A protein surface built from β-strands poses two chemical problems at once. Its exposed backbone can form hydrogen bonds only with a partner in the right geometry, and its polar side chains must be compensated for the water they lose on burial. The site on the Imm8 family immunity protein from Saccharibacillus presented both, with glutamines and glutamates along its strands and a helix bearing basic and nonpolar groups nearby. A 63-residue minibinder was varied against it. The structures and binding outcomes described here were all predictions, with no experimental measurement behind them.

Target sequence: MLKPELQSFTVAQESCGEEADDFLIQIELDIGAESMQGSETFVIDVISPTRLEKTLELNETEFGRGMLITRNYDVSRVRSSIQKRLQTCSGETWAEIASNLSKYFRWEYD

Starting binder sequence: SELEEAIRRIRERMGDRLPKDWELKQREDGRLYNTLKDPADMAVFNETYRVLRQVRRELKAEQ

A model of the two together, with the target as the first chain:
Amino acid sequence: MLKPELQSFTVAQESCGEEADDFLIQIELDIGAESMQGSETFVIDVISPTRLEKTLELNETEFGRGMLITRNYDVSRVRSSIQKRLQTCSGETWAEIASNLSKYFRWEYD
Amino acid sequence: SELEEAIRRIRERMGDRLPKDWELKQREDGRLYNTLKDPADMAVFNETYRVLRQVRRELKAEQ
């Protein structure tokens, strides 16, 4: 069983409103496996309930894949949540790992 | 500069769709990232990311 490994955690885009609980922060994750060289890039949106409500006011519905909903933007907690999710995405091949990761993160080639 | 060229390419591709409050910044390690102060439209938010990704790849390939 190969396990996914987080190699890079980088904010690619951030949108913060006037209030501290109004944020949408898009993070690029470079994820690989222990036995491979290199990584592939996945994306997750870290979004507050307040910001999610604003997006729903504009669009009636929104699909939630690739969202991490959190009350506060605590980088350590966000990173820990992502790391914990990665541990559930093992597989026998990279293709299987990437398929499991895609349940929660958006693969850059999607 | 890399930052100035990236701004020019992003402005060209996004045109009027680029939010007025958009800024492109560069981290100390050289990575480019967007800031948007008050976007409500997820489609625009995702498009600005896709264009940034495109431009970063082009600039890397030209080095």

In the starting model, the binder's second strand paired with the target's Ala12 and Glu14. The following loop passed the target's Ser15 and Arg51, and the binder's second helix laid Met42, Phe45 and Tyr49 across the target's sheet. Each round altered the working design, the best binder so far, and was judged against it.

In the L36P variant, predicted recognition of the target was poorer. Leu36, in the binder's second strand, had paired backbone to backbone with the target's Glu14. Proline has no amide hydrogen to donate, and that pairing disappeared, as did hydrogen bonds from the binder's Thr48 and Tyr49 to the target's Gln13. New packing against Gln13 apparently did not compensate here.

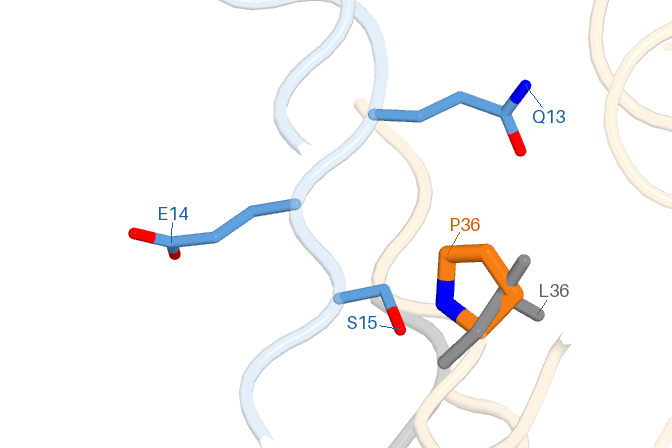
The L36P replacement beside the target's Gln13, Glu14 and Ser15, with the old side chain gray, the new one orange and target residues blue. Only one of the repeated predictions is pictured each time, with dashes for its possible hydrogen bonds; some don't hold up in repeat predictions, and the text doesn't count them.

N34L, in the same strand, probably made a worse binder. Leucine preserved the backbone pairing with the target's Ala12 and Glu14, but could not reproduce the asparagine's hydrogen bond to Gln13. The binder's Thr48 and Tyr49 also lost their bonds to that glutamine, suggesting that a polar group had been covered without being satisfied.

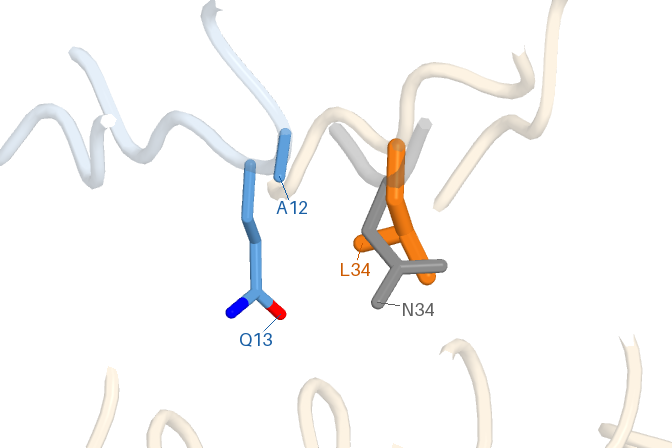
The N34L replacement beside the target's Ala12 and Gln13.

For the variant combining L36I, D38L and P39R, the interface was predicted to bind worse. Isoleucine maintained the strand pairing, and position 38 still only grazed the target's Ser15. Arg39, however, brought a positive charge from the binder's loop close to the target's Arg51 and Lys54. Repulsion was a plausible cause, although the replacements were not tested separately.

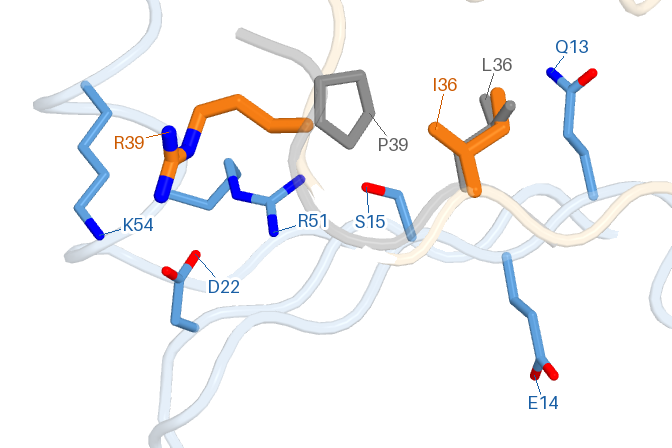
The L36I and P39R replacements near the target's Glu14, Ser15, Arg51 and Lys54.

With R31Y, computed binding came out far weaker than for the working design. Arg31, early in the binder's second strand, had hydrogen-bonded to the target's Thr10. Tyrosine still lay against Thr10 but bonded to Glu28 instead. Losing a positive charge near the target's acidic Glu28 and Asp30 may have mattered, though the contacts alone did not explain so large a decline.

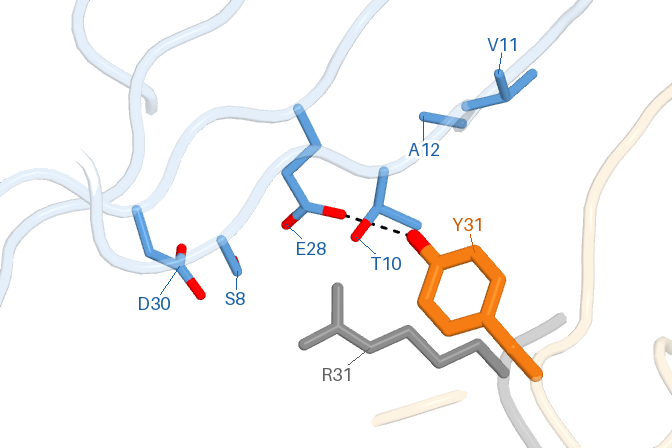
The R31Y replacement near the target's Thr10, Glu28 and Asp30.

In the variant carrying N34Q, L36V and K37M, predicted recognition was much poorer. Glutamine kept an amide at position 34 but, being longer, apparently placed it badly, for the hydrogen bond to the target's Gln13 vanished. Val36 extended the backbone pairing to the target's Cys16, while Met37 in the loop stayed as peripheral as lysine had been. No single replacement could be assigned the loss.

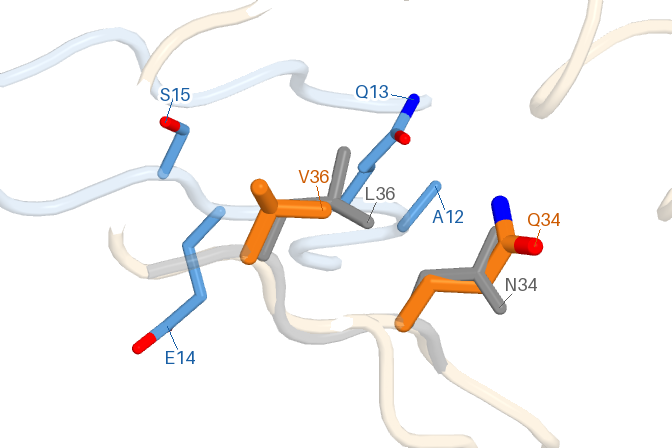
The N34Q and L36V replacements along the target's Ala12, Gln13, Glu14 and Ser15.

M42Y was probably a neutral change for binding. Met42, in the binder's second helix, had rested on the target's Leu24, Thr55 and Glu62. Tyrosine retained those neighbors, reached Met67 and hydrogen-bonded to Asp45. This partly polar patch seemed to have room for a ring, but the added contacts brought no clear advantage, and methionine stayed.

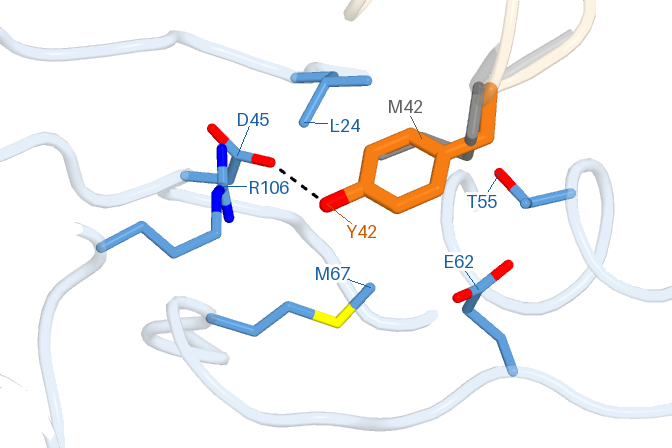
The M42Y replacement among the target's Leu24, Asp45, Thr55, Glu62 and Met67.

For the P39V variant, the interface was predicted to bind better. Pro39, in the binder's loop, had lain against the target's Ser15 and made a backbone hydrogen bond with Arg51. Valine kept that bond and added a backbone bond with Ser15, while the binder's Ala40 settled against the target's Lys54. Removing the proline ring frees an amide hydrogen, which probably helped, and valine did so without the charge that arginine had brought. This variant became the working design.

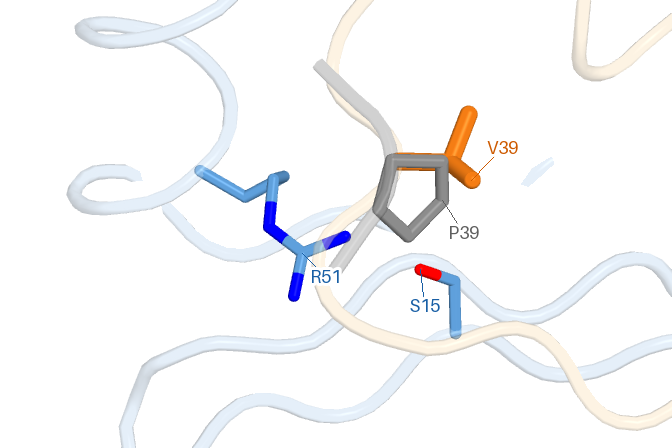
The P39V replacement beside the target's Ser15 and Arg51.

With L36P, now on the Val39 background, predicted binding came out far weaker than for the working design. Leu36 had been pairing with the target's Glu14 and resting on Gln13 and Ser15. The proline variant could not be placed on the target with confidence, so its contacts were unknown, though disturbed strand pairing was again a reasonable suspicion.

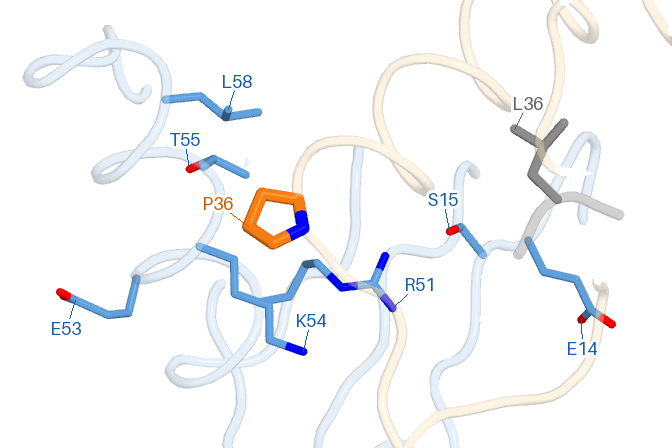
The L36P variant laid onto the earlier design's pose, with the target's Glu14, Ser15, Arg51 and Lys54 among the residues drawn.

In the variant joining T35V, L36P and D38N, predicted recognition was better. Val35 had less contact with the target's Glu14 than threonine had, and Pro36 gave up the Glu14 pairing while lying against Ser15 with a backbone hydrogen bond. In the loop, Asn38 removed a negative charge near the target's Asp22 and paired its backbone with Cys16. Relieved repulsion and this new pairing may have offset the cost of proline. Since L36P alone had fared badly, one or both companions evidently changed its effect, but their shares were unresolved. All three passed into the working design.

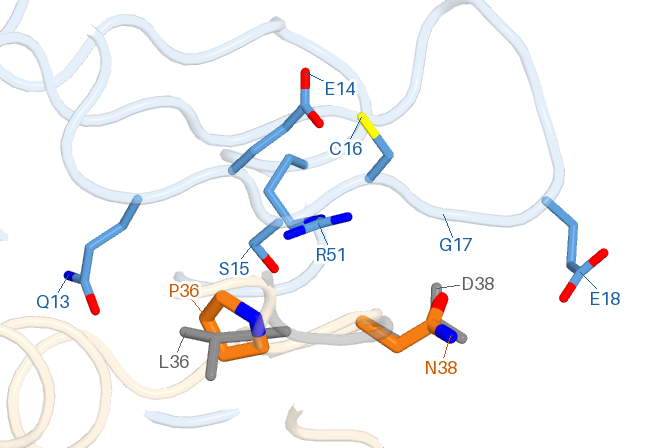
The D38N and L36P replacements along the target's Glu14, Ser15 and Cys16.

R27L, N34H and T48H together probably made a far worse binder. Leu27, in the binder's first strand, lost the arginine's hydrogen bond to the backbone of the target's Val11. His34 preserved the asparagine's contacts, including the bond to the target's Gln13, but the bulkier His48 in the helix lost the bond that threonine had made there. The missing polar links offered an explanation, without identifying which replacement cost most.

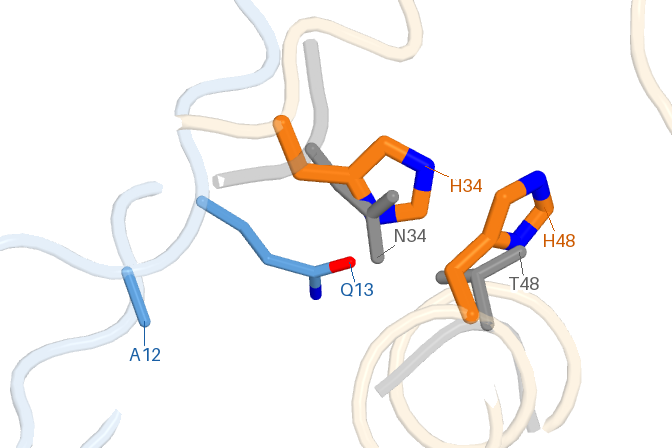
The N34H and T48H replacements beside the target's Ala12 and Gln13.

For the Y49P variant, the interface was predicted to bind worse. The binder's Tyr49 had spanned the target's Ala12, Gln13, Gln26, Glu28 and Val43, with hydrogen bonds to Gln13 and Glu28. Proline reached only the glutamines and formed no such bonds. It also tends to distort a helix, so lost coverage and backbone strain may both have contributed.

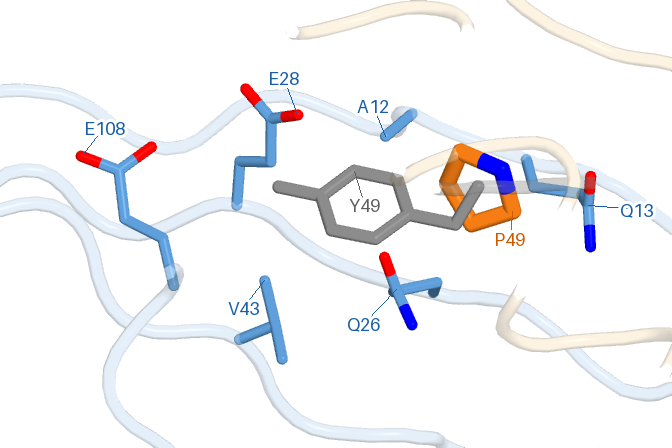
The Y49P replacement over the target's Ala12, Gln13, Gln26, Glu28 and Val43.

With D41A, computed binding came out weaker than for the working design. Asp41, at the end of the binder's loop, had leaned on the target's Leu58. Alanine hardly reached it, although the binder's Ala40 took up the contact. Aspartate often stabilizes the start of a helix, and losing such a role could have been part of the cost.

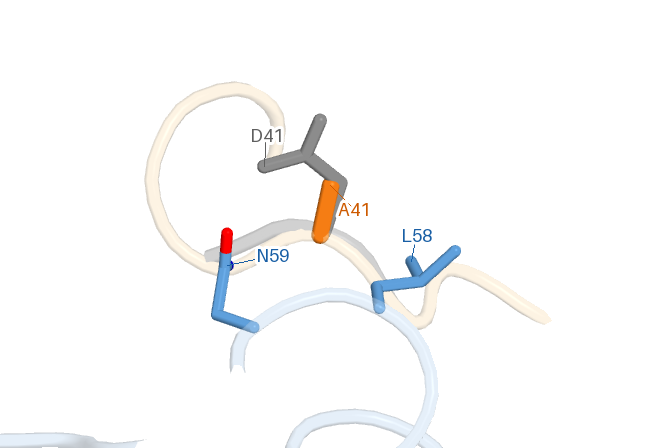
The D41A replacement near the target's Leu58 and Asn59.

In the K37M variant, predicted recognition was much poorer. Lys37 in the loop had only brushed the target's Ser15 and Cys16, whereas Met37 paired its backbone with Glu14 and Cys16. Meanwhile the binder's Asn34 lost its pairing with Glu14, and Pro36 lost its hold on Ser15. The strand appeared to have shifted its alignment, gaining new bonds at the expense of established ones.

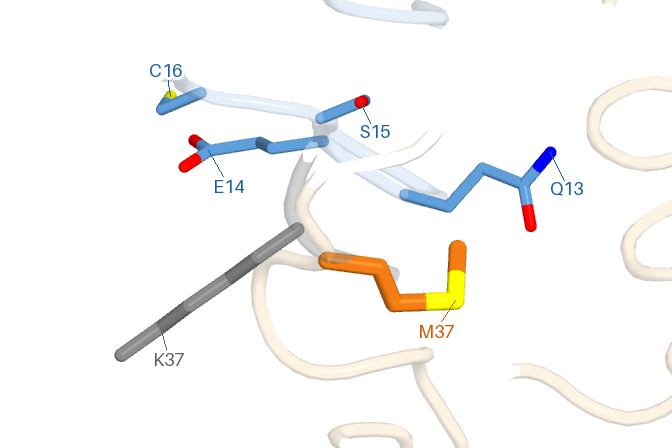
The K37M replacement along the target's Gln13, Glu14, Ser15 and Cys16.

L52E, R53K and R56N, all in the second helix, probably made a worse binder. Lys53 formed salt bridges with the target's Glu28 and Glu108, but Asn56 lost the arginine's bridge to Glu28, and Glu52 found no lasting partner. Together they made the helix less positive opposite an acidic surface, a likely disadvantage. The binder's Asn34 and Asn38 also lost hydrogen bonds to the target.

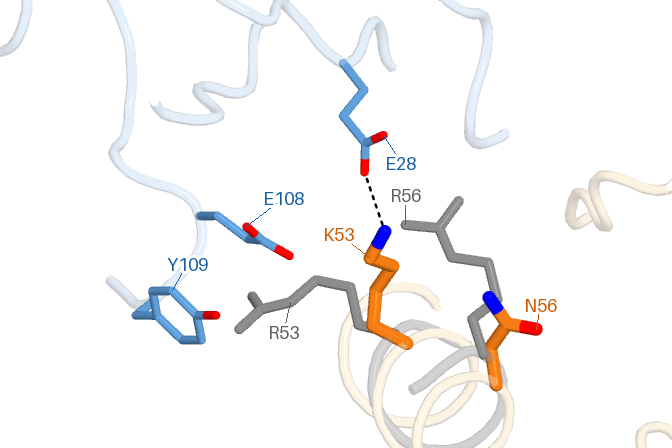
The R53K and R56N replacements near the target's Glu28, Glu108 and Tyr109.

For the D41Y variant, the interface was predicted to bind worse. Tyrosine lay against the target's Leu58 as aspartate had, yet the binder lost the pairing of Asn38 with the target's Cys16 and the bond of Tyr49 with Gln13. With both a smaller and a larger residue disfavored, aspartate seemed to contribute something beyond contact, perhaps the shape of the loop.

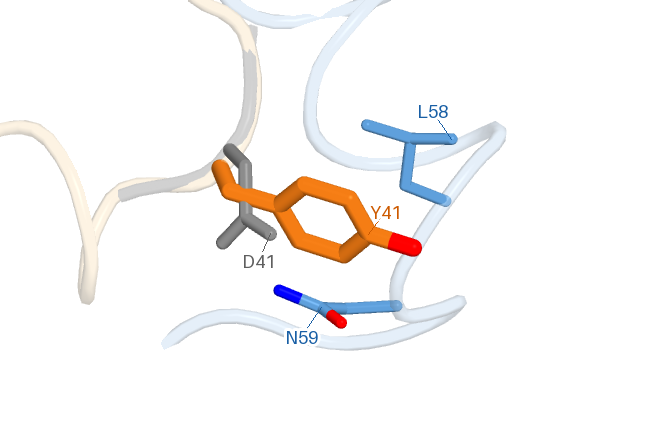
The D41Y replacement near the target's Leu58 and Asn59.

With L52R, predicted binding came out weaker than for the working design. The binder's Leu52 had scarcely met the target's Ala12, and arginine gained a salt bridge to Glu28. In the loop, however, Asn38 and Val39 lost their bonds with the target's Ser15, and the Cys16 pairing went too, although Lys37 gained backbone bonds. That glutamate already had the binder's Arg56 as a partner, so another bridge may have been worth less than the rearrangement cost.

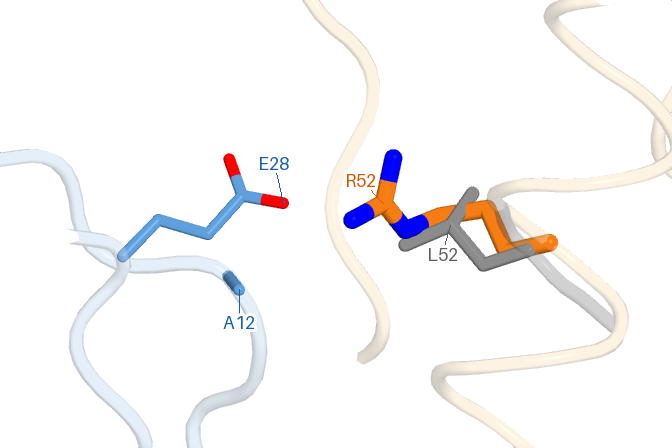
The L52R replacement near the target's Ala12 and Glu28.

In the variant carrying M42R, R56K and R57I, predicted recognition was poorer. Arg42 formed salt bridges with the target's Asp45 and Glu62, but left Leu24 and Thr55 and approached the like-charged Arg106. Farther along the binder's helix, Lys56 failed to hold the target's Glu28, and Ile57 lost the arginine's links to Glu108 and Tyr109. The losses apparently outweighed the gains, though they could not be apportioned.

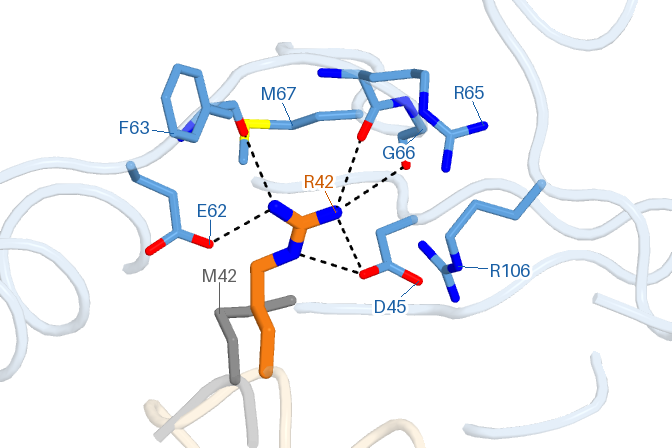
The M42R replacement among the target's Asp45, Glu62, Met67 and Arg106.

Y33F was probably neutral for binding. In the binder's second strand, phenylalanine rested on the target's Ala12 just as tyrosine had, which suggested that the hydroxyl contributed little. Tyrosine was retained.

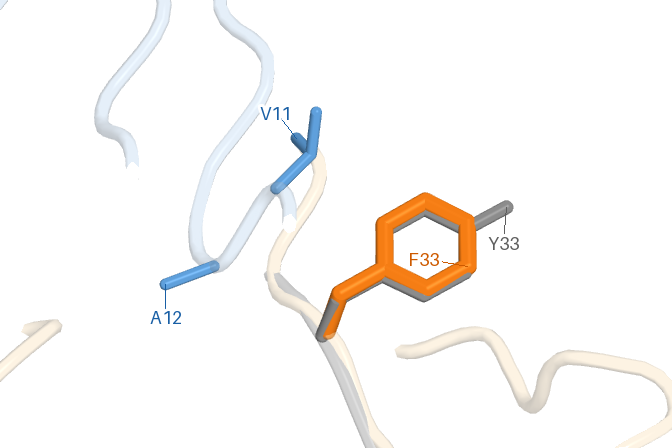
The Y33F replacement beside the target's Val11 and Ala12.

The best design overall thus carried T35V, L36P, D38N and P39V. Its interface was modelled with confidence, and it was predicted to bind far better than the starting design.

Final binder sequence: SELEEAIRRIRERMGDRLPKDWELKQREDGRLYNVPKNVADMAVFNETYRVLRQVRRELKAEQ

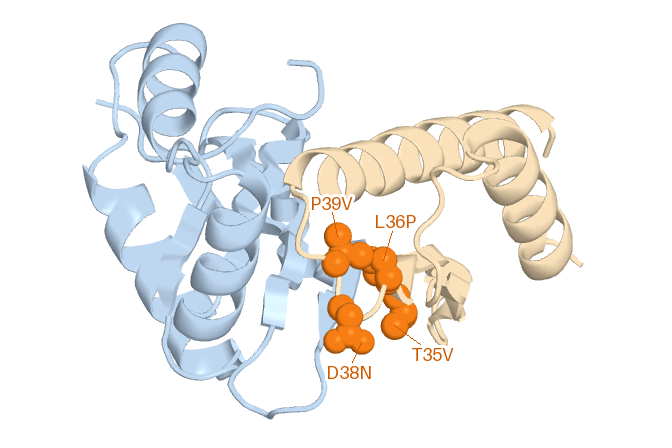
The whole final complex, with the target pale blue, the binder pale orange and the side chains that differ from the start shown as orange spheres.

The predictions favored a binder that followed the target's backbone from Ala12 to Cys16 and gave Gln13 well-placed polar partners, supplied here by Asn34 and Thr48. In the binder's loop they favored uncharged Val39 near the target's Arg51 and Lys54, with Lys37 and Asp41 left in place. Pro36 was favored only in company with Val35 and Asn38.

On the binder's helix, the preferred surface combined methionine or tyrosine at position 42 with the broad rings of Phe45, which was never varied, and Tyr49. Arginines at 53, 56 and 57 faced the target's Glu28 and Glu108, while Arg27 and Arg31 anchored the strands at the target's Val11 and Thr10. Either aromatic ring tried at position 33 served. The predictions argued against placing positive charge beside the target's basic helix, putting proline in the pairing strand on its own or in place of Tyr49, and accepting new contacts that displaced the existing backbone bonds.